Biochemist: The target is a type II toxin-antitoxin system death-on-curing family toxin from Bacillaceae, possibly just one domain of it.

Target sequence: MKFEYLTYEDIIDIHDLALERYGGLQGHDKGCIEAKVAMPQEGFGDFEYYPRLFQKAAVYMYFITINHCFKDGNKRSGYLAASTFLNLNGYRIIVGNEELFNKCIEIADKKSRPILEDVEMWLEKYSEIYDYENDLDV

Starting nanobody, numbered sequentially along the chain: QVQLQESGGGLVQPGGSLRLSCIASGRTRLIRGIGWFRQVPGKERTFVSGILWKDDTTYYVNSVKGRFTISRDRAKNTVYLQMNSLKPEDTAVYYCAALLIVLYHEYWGQGTQVTVSS

Folding the sequences together gives this model.
Amino acid sequence: MKFEYLTYEDIIDIHDLALERYGGLQGHDKGCIEAKVAMPQEGFGDFEYYPRLFQKAAVYMYFITINHCFKDGNKRSGYLAASTFLNLNGYRIIVGNEELFNKCIEIADKKSRPILEDVEMWLEKYSEIYDYENDLDV
Amino acid sequence: QVQLQESGGGLVQPGGSLRLSCIASGRTRLIRGIGWFRQVPGKERTFVSGILWKDDTTYYVNSVKGRFTISRDRAKNTVYLQMNSLKPEDTAVYYCAALLIVLYHEYWGQGTQVTVSS
Repeated sequence: MKFEYLTYEDIIDIHDLALERYGGLQGHDKGCIEAKVAMPQEGFGDFEYYPRLFQKAAVYMYFITINHCFKDGNKRSGYLAASTFLNLNGYRIIVGNEELFNKCIEIADKKSRPILEDVEMWLEKYSEIYDYENDLDV
Repeated sequence: QVQLQESGGGLVQPGGSLRLSCIASGRTRLIRGIGWFRQVPGKERTFVSGILWKDDTTYYVNSVKGRFTISRDRAKNTVYLQMNSLKPEDTAVYYCAALLIVLYHEYWGQGTQVTVSS
């Protein structure tokens, strides 16, 4: 399967917009972000560790949220990266940004942290095929 | 992050033509689409035409369909609105706007005046 992935520059742009909207301090570890960019495509030979679309979206959301590559805005960047990746691949998330943020709060809490498969299932449940006509209605 | 610069407005007689340009600069990879809107003093801005960034699918409000054509030069990151068979009702300030994938964030140009008058 051939998917469109986020670049390092995409993740940085997403984070910049998150800070513009919600506030917070700039700063990140470049190598940490580069590792997150690579993670959804990791594997051995032709074998992918994360072969499914919603599994890859969950990888972005989960690991950007918990690995603290940014000084601020890790939770926001996590769900926005997942949402953007799904949009690039023909899906959109149908719950709002605050519900997504609350899911990232759950992911960040070691006591209640879901497993990656739970996040994948949650994203798939609350996503639909992207309808461009609705985005042009102001 | 995205800057839009319109040009091409002016004064024209009914039945005439104008071509508006909207140059997009900055971080344009995550643009979902670019649209033209118009505003008459004392009224809200209204949609005129739009083009999706991914596949160049185009949309038009009914009152301009067949008269206006939106197009794009990918090398120049420029969107054009060719306006033919202009009517006095088309008189407005025309704005281009970019809608981003992320947060449905919007960037707007400064506007360009189009006046259609006898």

Structural biologist: Every structure and outcome here comes from prediction, and none from measurement.

Biochemist: Take R29W, in the nanobody's CDR1. Does this mutant retain less affinity than the starting design, our template?

Structural biologist: Yes, it is predicted to retain less. Arg29 forms salt bridges with the target's Glu4 and Asp10, whereas the tryptophan mutant has no reliable docked position. A bulky, neutral ring cannot pair with those carboxylates, which probably explains the loss. Arginine stays.

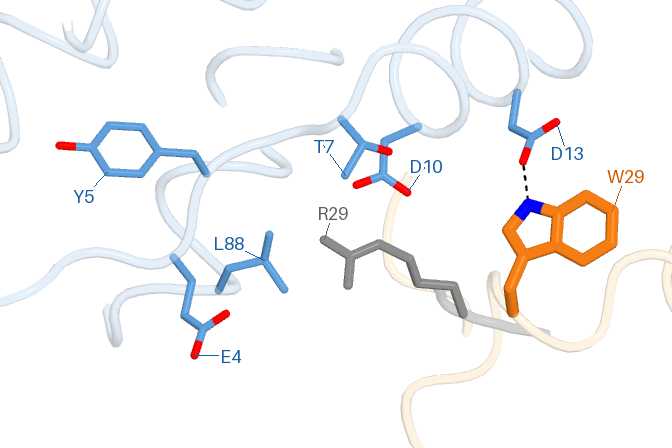
R29W near target Glu4 and Asp10, with the old side chain gray, the new one orange and target residues blue. The close-ups each come from a single predicted structure, whose polar contacts are dashed; the text follows the consensus of the predictions, so the two can differ.

Biochemist: Would I101V, in CDR3, be preferred over the template?

Structural biologist: No, the template is predicted to bind better. Its Ile101 rests against Thr84 and Asn87 on a target helix. With valine the model cannot place the nanobody confidently, so I can only infer that the extra carbon helps fill this spot. Isoleucine stays.

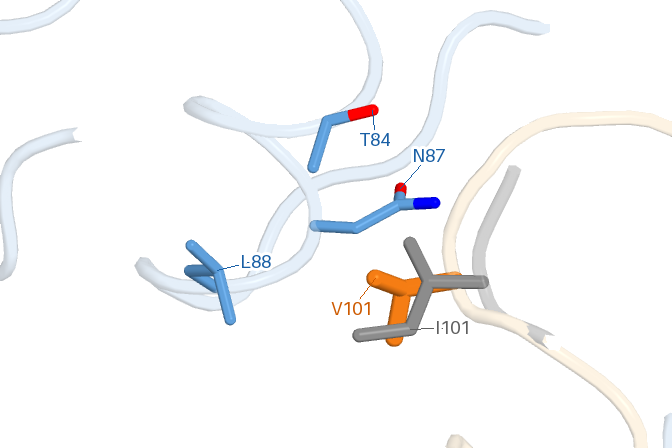
I101V beside target Thr84, Asn87 and Leu88.

Biochemist: Does R29K, together with L100F in CDR3, make a stronger binder?

Structural biologist: No, a weaker one in the predictions, with an uncertain binding position. Lysine keeps the charge that Arg29 offers the target's Glu4 and Asp10, while phenylalanine adds bulk where Leu100 meets the target's Leu17. Crowding is plausible, but this mutant alone cannot assign the blame. Neither mutation is kept.

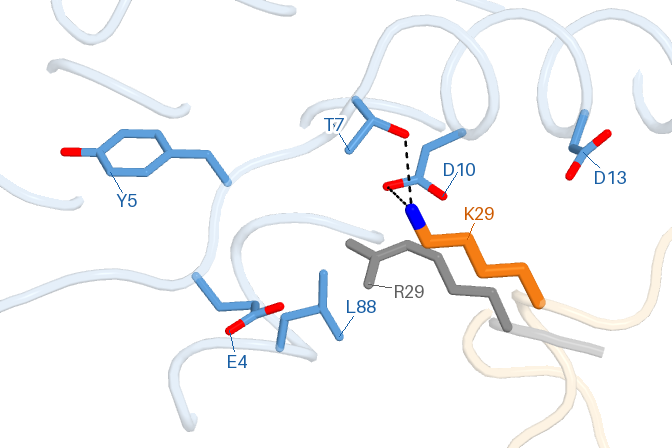
R29K with target Glu4, Tyr5 and Asp10.

Biochemist: With R27G and R29L, both in CDR1, has binding improved?

Structural biologist: No, predicted binding has declined, and no convincing complex emerges. In the template, Arg27 pairs with the target's Asp13 and Asp16, and Arg29 with Glu4 and Asp10. Stripping both positive charges from a loop facing so acidic a surface is the likely cause, though their shares are unknown. The template stands.

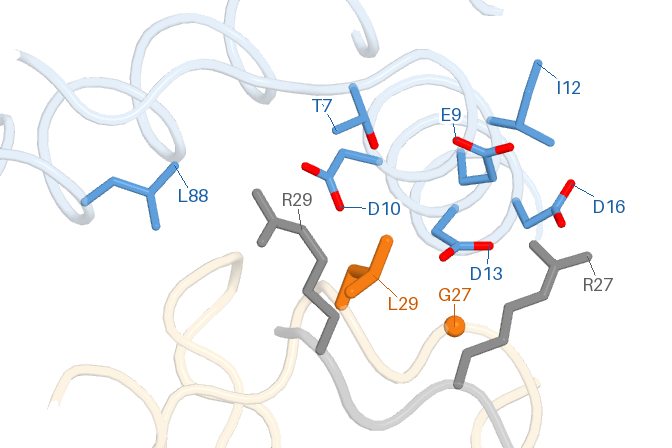
R27G and R29L near target Asp10, Asp13 and Asp16.

Biochemist: Does combining R32W in CDR1 with L99A in CDR3 leave less affinity?

Structural biologist: No, predicted affinity is about the same. Tryptophan preserves Arg32's packing and hydrogen bond with the target's Tyr130 but gives up the salt bridge to Asp135. Leu99 only grazes that aspartate, and alanine makes no lasting contact. Elsewhere, the nanobody's Val102 picks up target Ile14, while its Phe37 loses Val138. The changes may offset one another, and we keep the template.

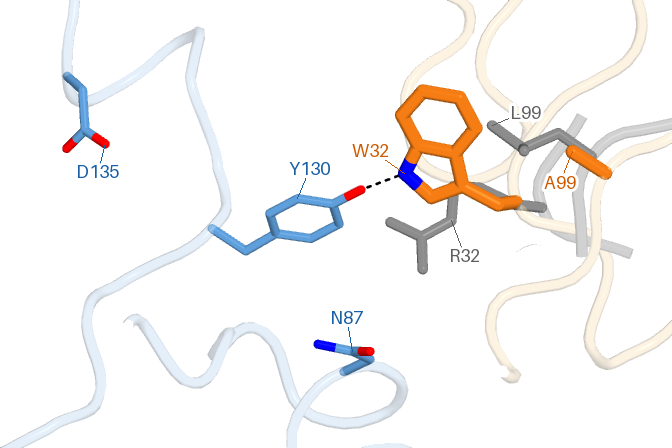
R32W and L99A with target Asn87, Tyr130 and Asp135.

Biochemist: Would R32Y, with D55T in CDR2, be preferred?

Structural biologist: Yes, it is predicted to bind better. Tyr32 lacks arginine's salt bridge and hydrogen bond but lies against the target's Tyr130 and Leu136. Thr55 settles onto target Tyr132, which aspartate only brushed, and the swap removes a negative charge near an acidic stretch. Either mutation could be responsible. Both enter the template.

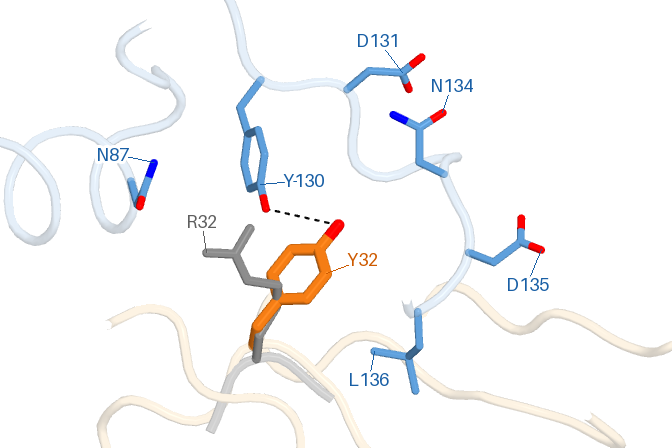
R32Y among target Tyr130, Asp135 and Leu136.

Biochemist: Is the mutant with G50R in CDR2 and L100G in CDR3 a stronger binder?

Structural biologist: Yes, stronger by prediction. Gly50 has no steady contact, whereas arginine reaches the target's C-terminal tail, hydrogen bonding to the Leu136 backbone and leaning on Val138. Leu100 by now only skims target Leu17, so glycine sacrifices little. The nanobody's Tyr32 also gains a hydrogen bond to target Asn87. Arginine's reach is an appealing explanation, but the mutations arrive together, and both are carried forward.

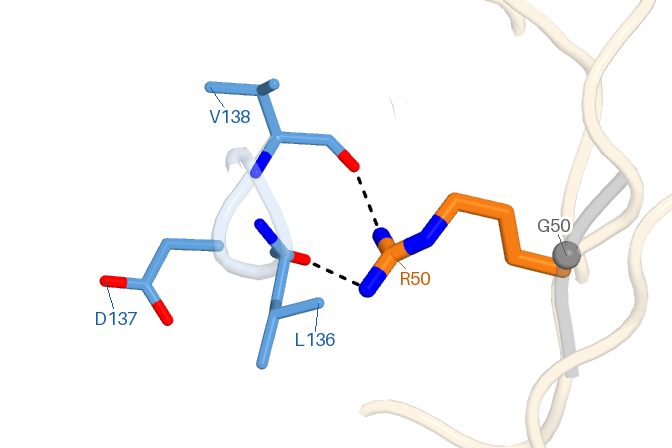
G50R beside target Leu136, Asp137 and Val138.

Biochemist: Has binding improved with L30R, in CDR1?

Structural biologist: No, predicted binding has declined sharply. The template's Leu30 nestles against the target's Asp10, Thr84 and Leu88, and with arginine there is no dependable pose. Despite the nearby aspartate, this looks like a snug, largely nonpolar site that suits a long, charged side chain poorly. Leucine stays.

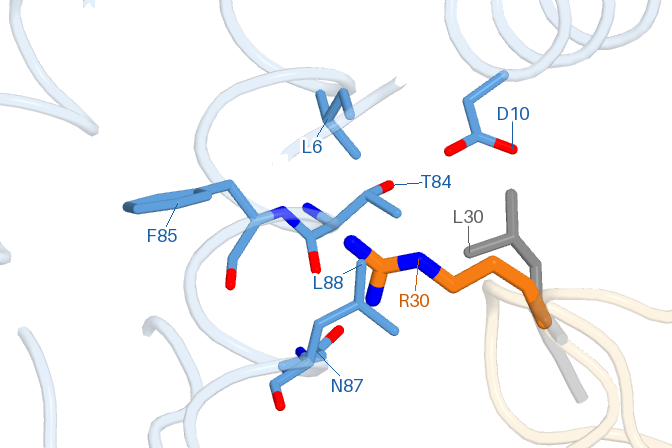
L30R laid onto the template's pose, with target Asp10, Thr84 and Leu88.

Biochemist: Does Y32E, with T57Q in CDR2, retain less affinity?

Structural biologist: No, the predicted affinity is about the same. Tyr32 hydrogen bonds to the target's Asn87 and sits against Tyr130; glutamate trades both for a hydrogen bond to Tyr130. Thr57 has only marginal contact with target Glu133, and glutamine has no persistent partner. Position 32 seems able to exchange one interaction for another, but neither mutation is adopted.

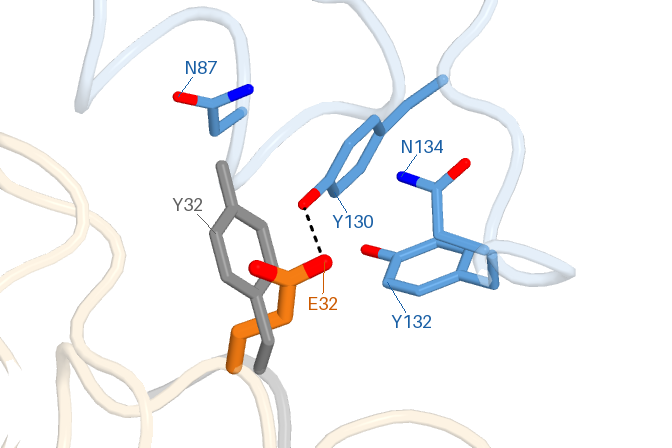
Y32E near target Asn87, Tyr130 and Tyr132.

Biochemist: Would Y104N, in CDR3, be preferred over the template?

Structural biologist: Yes, it is modelled as binding better, although neither side chain makes steady contact with the target. Elsewhere, the nanobody's Thr55 gains a hydrogen bond to target Glu133, while its Tyr32 loses the bond to Asn87 and its Tyr59 leaves Leu136. The contacts don't explain the gain, which may be indirect. Asn104 joins the template.

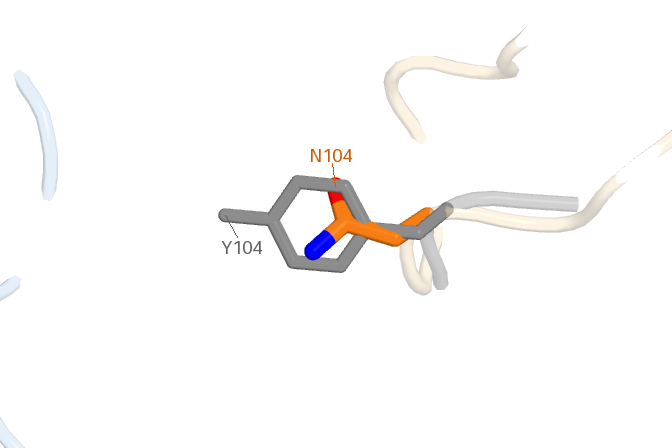
Y104N, with no target residue close enough to be drawn.

Biochemist: Is R29K on its own a stronger binder?

Structural biologist: No, it is expected to bind about as well. Lysine keeps the salt bridges to the target's Glu4 and Asp10 and the hydrogen bond to the Tyr5 backbone. Some packing is lost, between position 29 and target Glu4 and between Leu30 and target Thr84. Positive charge seems to be the main requirement. That casts suspicion on L100F in the earlier pair, although the template has since changed. We keep Arg29.

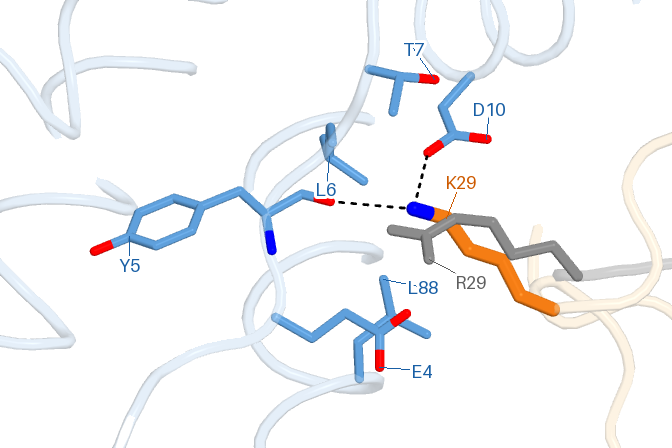
R29K among target Glu4, Tyr5 and Asp10.

Biochemist: Compared with the template, has Y32K improved binding?

Structural biologist: Yes, predicted binding has improved. Tyr32 currently lies against the target's Tyr130 and Tyr132. Lysine runs along Tyr132 and Leu136 and restores the salt bridge to Asp135. The nanobody's Lys54 and Ile101 also gain contact with target Glu133 and Tyr132, respectively, while its Tyr59 loses a hydrogen bond to the Glu133 backbone. The original arginine had that salt bridge too, so I suspect the benefit lies in combining charge with packing in these surroundings. Lys32 is carried forward.

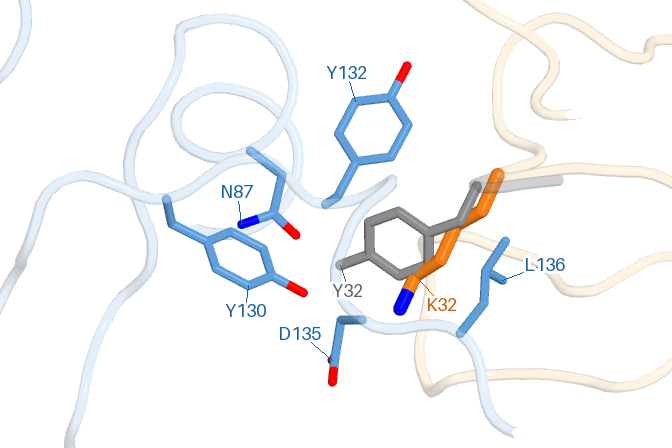
Y32K with target Tyr132, Asp135 and Leu136.

Biochemist: Does K32D plus R50G retain less affinity?

Structural biologist: Yes, far less in the predictions. Asp32 gives up lysine's salt bridge and packing and only just reaches the target's Tyr130. Gly50 loses arginine's contact with target Leu136. Nearby, the nanobody's Thr55 and Lys54 let go of Glu133, and its Ile101 leaves Tyr132. New contacts, including a salt bridge from Arg27 to target Asp10, apparently cannot make up for a looser hold on the tail. The template stands.

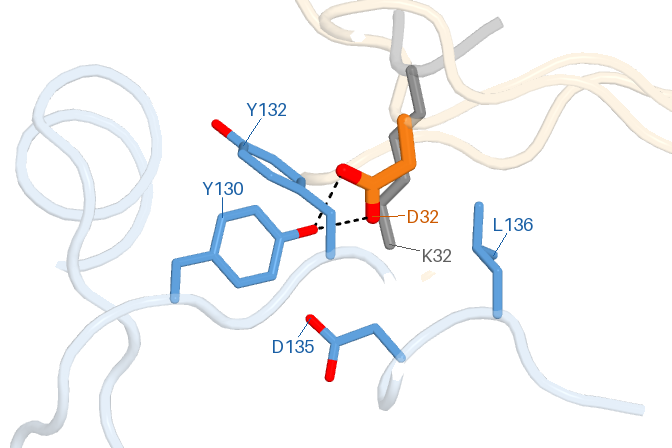
K32D near target Tyr130, Tyr132, Asp135 and Leu136.

Biochemist: Would L30S with R50S be preferred?

Structural biologist: No, the template is predicted to bind far better, and the mutant finds no trustworthy position. Small, polar serines probably cannot replace Leu30 against the target's Asp10, Thr84 and Leu88, or Arg50 against Leu136. Their separate costs are unknown, and neither is kept.

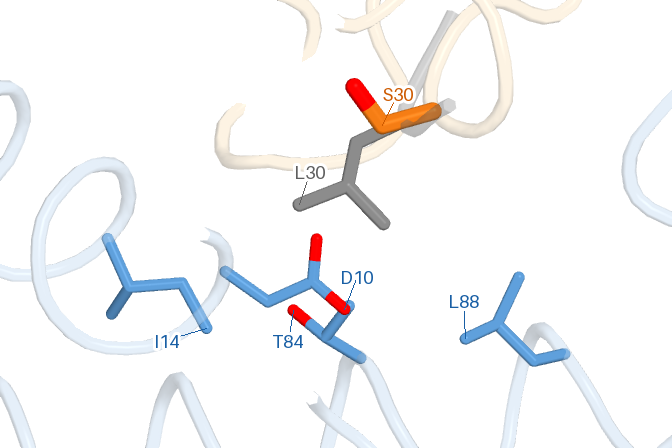
L30S with target Asp10, Ile14, Thr84 and Leu88.

Biochemist: Is K32D alone a stronger binder?

Structural biologist: No, it is predicted to be weaker. Aspartate hydrogen bonds to the target's Tyr130 but loses Tyr132, Leu136 and Asp135, and the nanobody's Leu52 and Lys54 stop resting on target Glu133. Glutamate was tolerated in place of tyrosine, so this may reflect losing lysine's interactions more than any ban on acids. The drop is smaller than with R50G added, which suggests that Arg50 contributes in its own right. Lys32 stays.

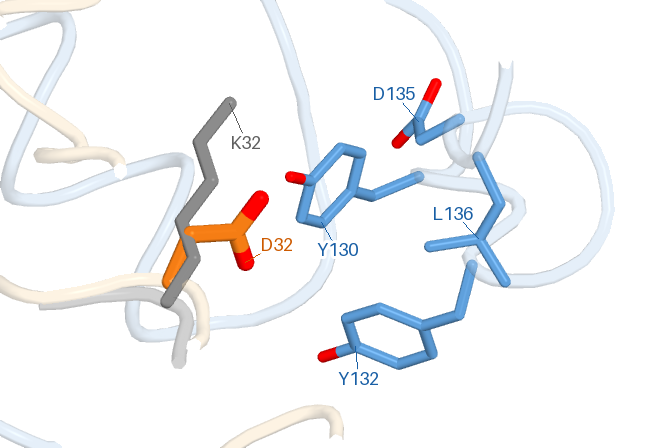
K32D alone, with target Tyr130, Tyr132, Asp135 and Leu136.

Biochemist: Has binding improved with L30N?

Structural biologist: No, computed binding has declined steeply. Asparagine hydrogen bonds to the target's Asp10 but abandons leucine's packing there and on Thr84 and Leu88. The nanobody's Val102 gains contact with Thr84, while its Arg29 loses packing against Asp10. Since asparagine is close to leucine in size, nonpolar character is probably what matters, consistent with the arginine and serine mutants. Leucine stays.

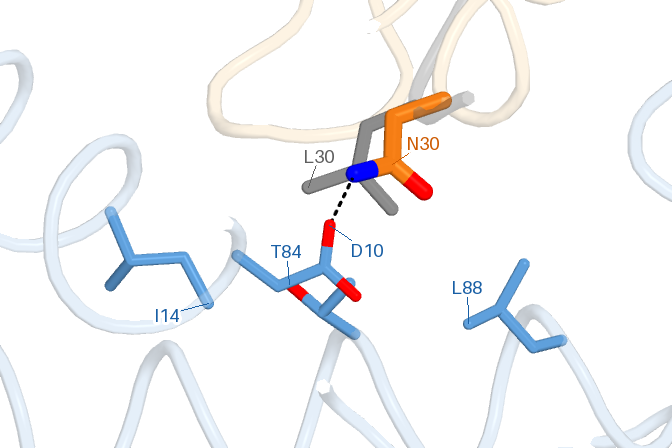
L30N beside target Asp10, Thr84 and Leu88.

Biochemist: Which design comes out best overall?

Structural biologist: The template carrying R32K, G50R, D55T, L100G and Y104N relative to the start. It is predicted to bind far better than the starting nanobody, with a confidently modelled interface.

Its sequence: QVQLQESGGGLVQPGGSLRLSCIASGRTRLIKGIGWFRQVPGKERTFVSRILWKTDTTYYVNSVKGRFTISRDRAKNTVYLQMNSLKPEDTAVYYCAALGIVLNHEYWGQGTQVTVSS

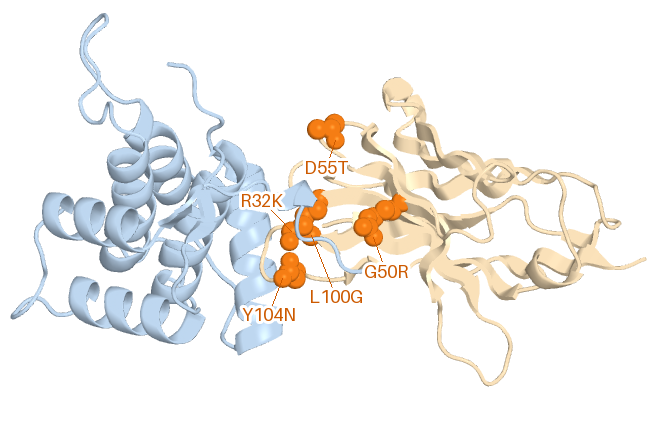
The whole final complex, with the target pale blue, the nanobody pale orange and side chains that differ from the start as orange spheres.

Biochemist: What does this target want from a binder?

Structural biologist: The predictions favor positive charges around a nonpolar center. In CDR1, they favor arginine or lysine at 29 for the target's Glu4 and Asp10, with leucine at 30 against Thr84 and Leu88. Arg27 pairs with target Asp13, though its value is never isolated.

For the target's acidic tail, they favor Lys32, which both packs and pairs with Asp135, and Arg50 against Leu136. The nanobody's residues 52 to 55 gather around target Glu133, with Thr55 supplying a hydrogen bond.

In CDR3, they favor isoleucine over valine at 101, against target Asn87 and Tyr132. Val102, Leu103 and His105 cover the helical surface around target Leu17, although no mutant probes them. Position 100 needs no side chain, and asparagine is favored over tyrosine at 104 for unclear reasons.

The predictions argue against removing the charge at 29, replacing Lys32 with aspartate, shrinking Arg50 and, most consistently, putting a polar or charged residue at 30.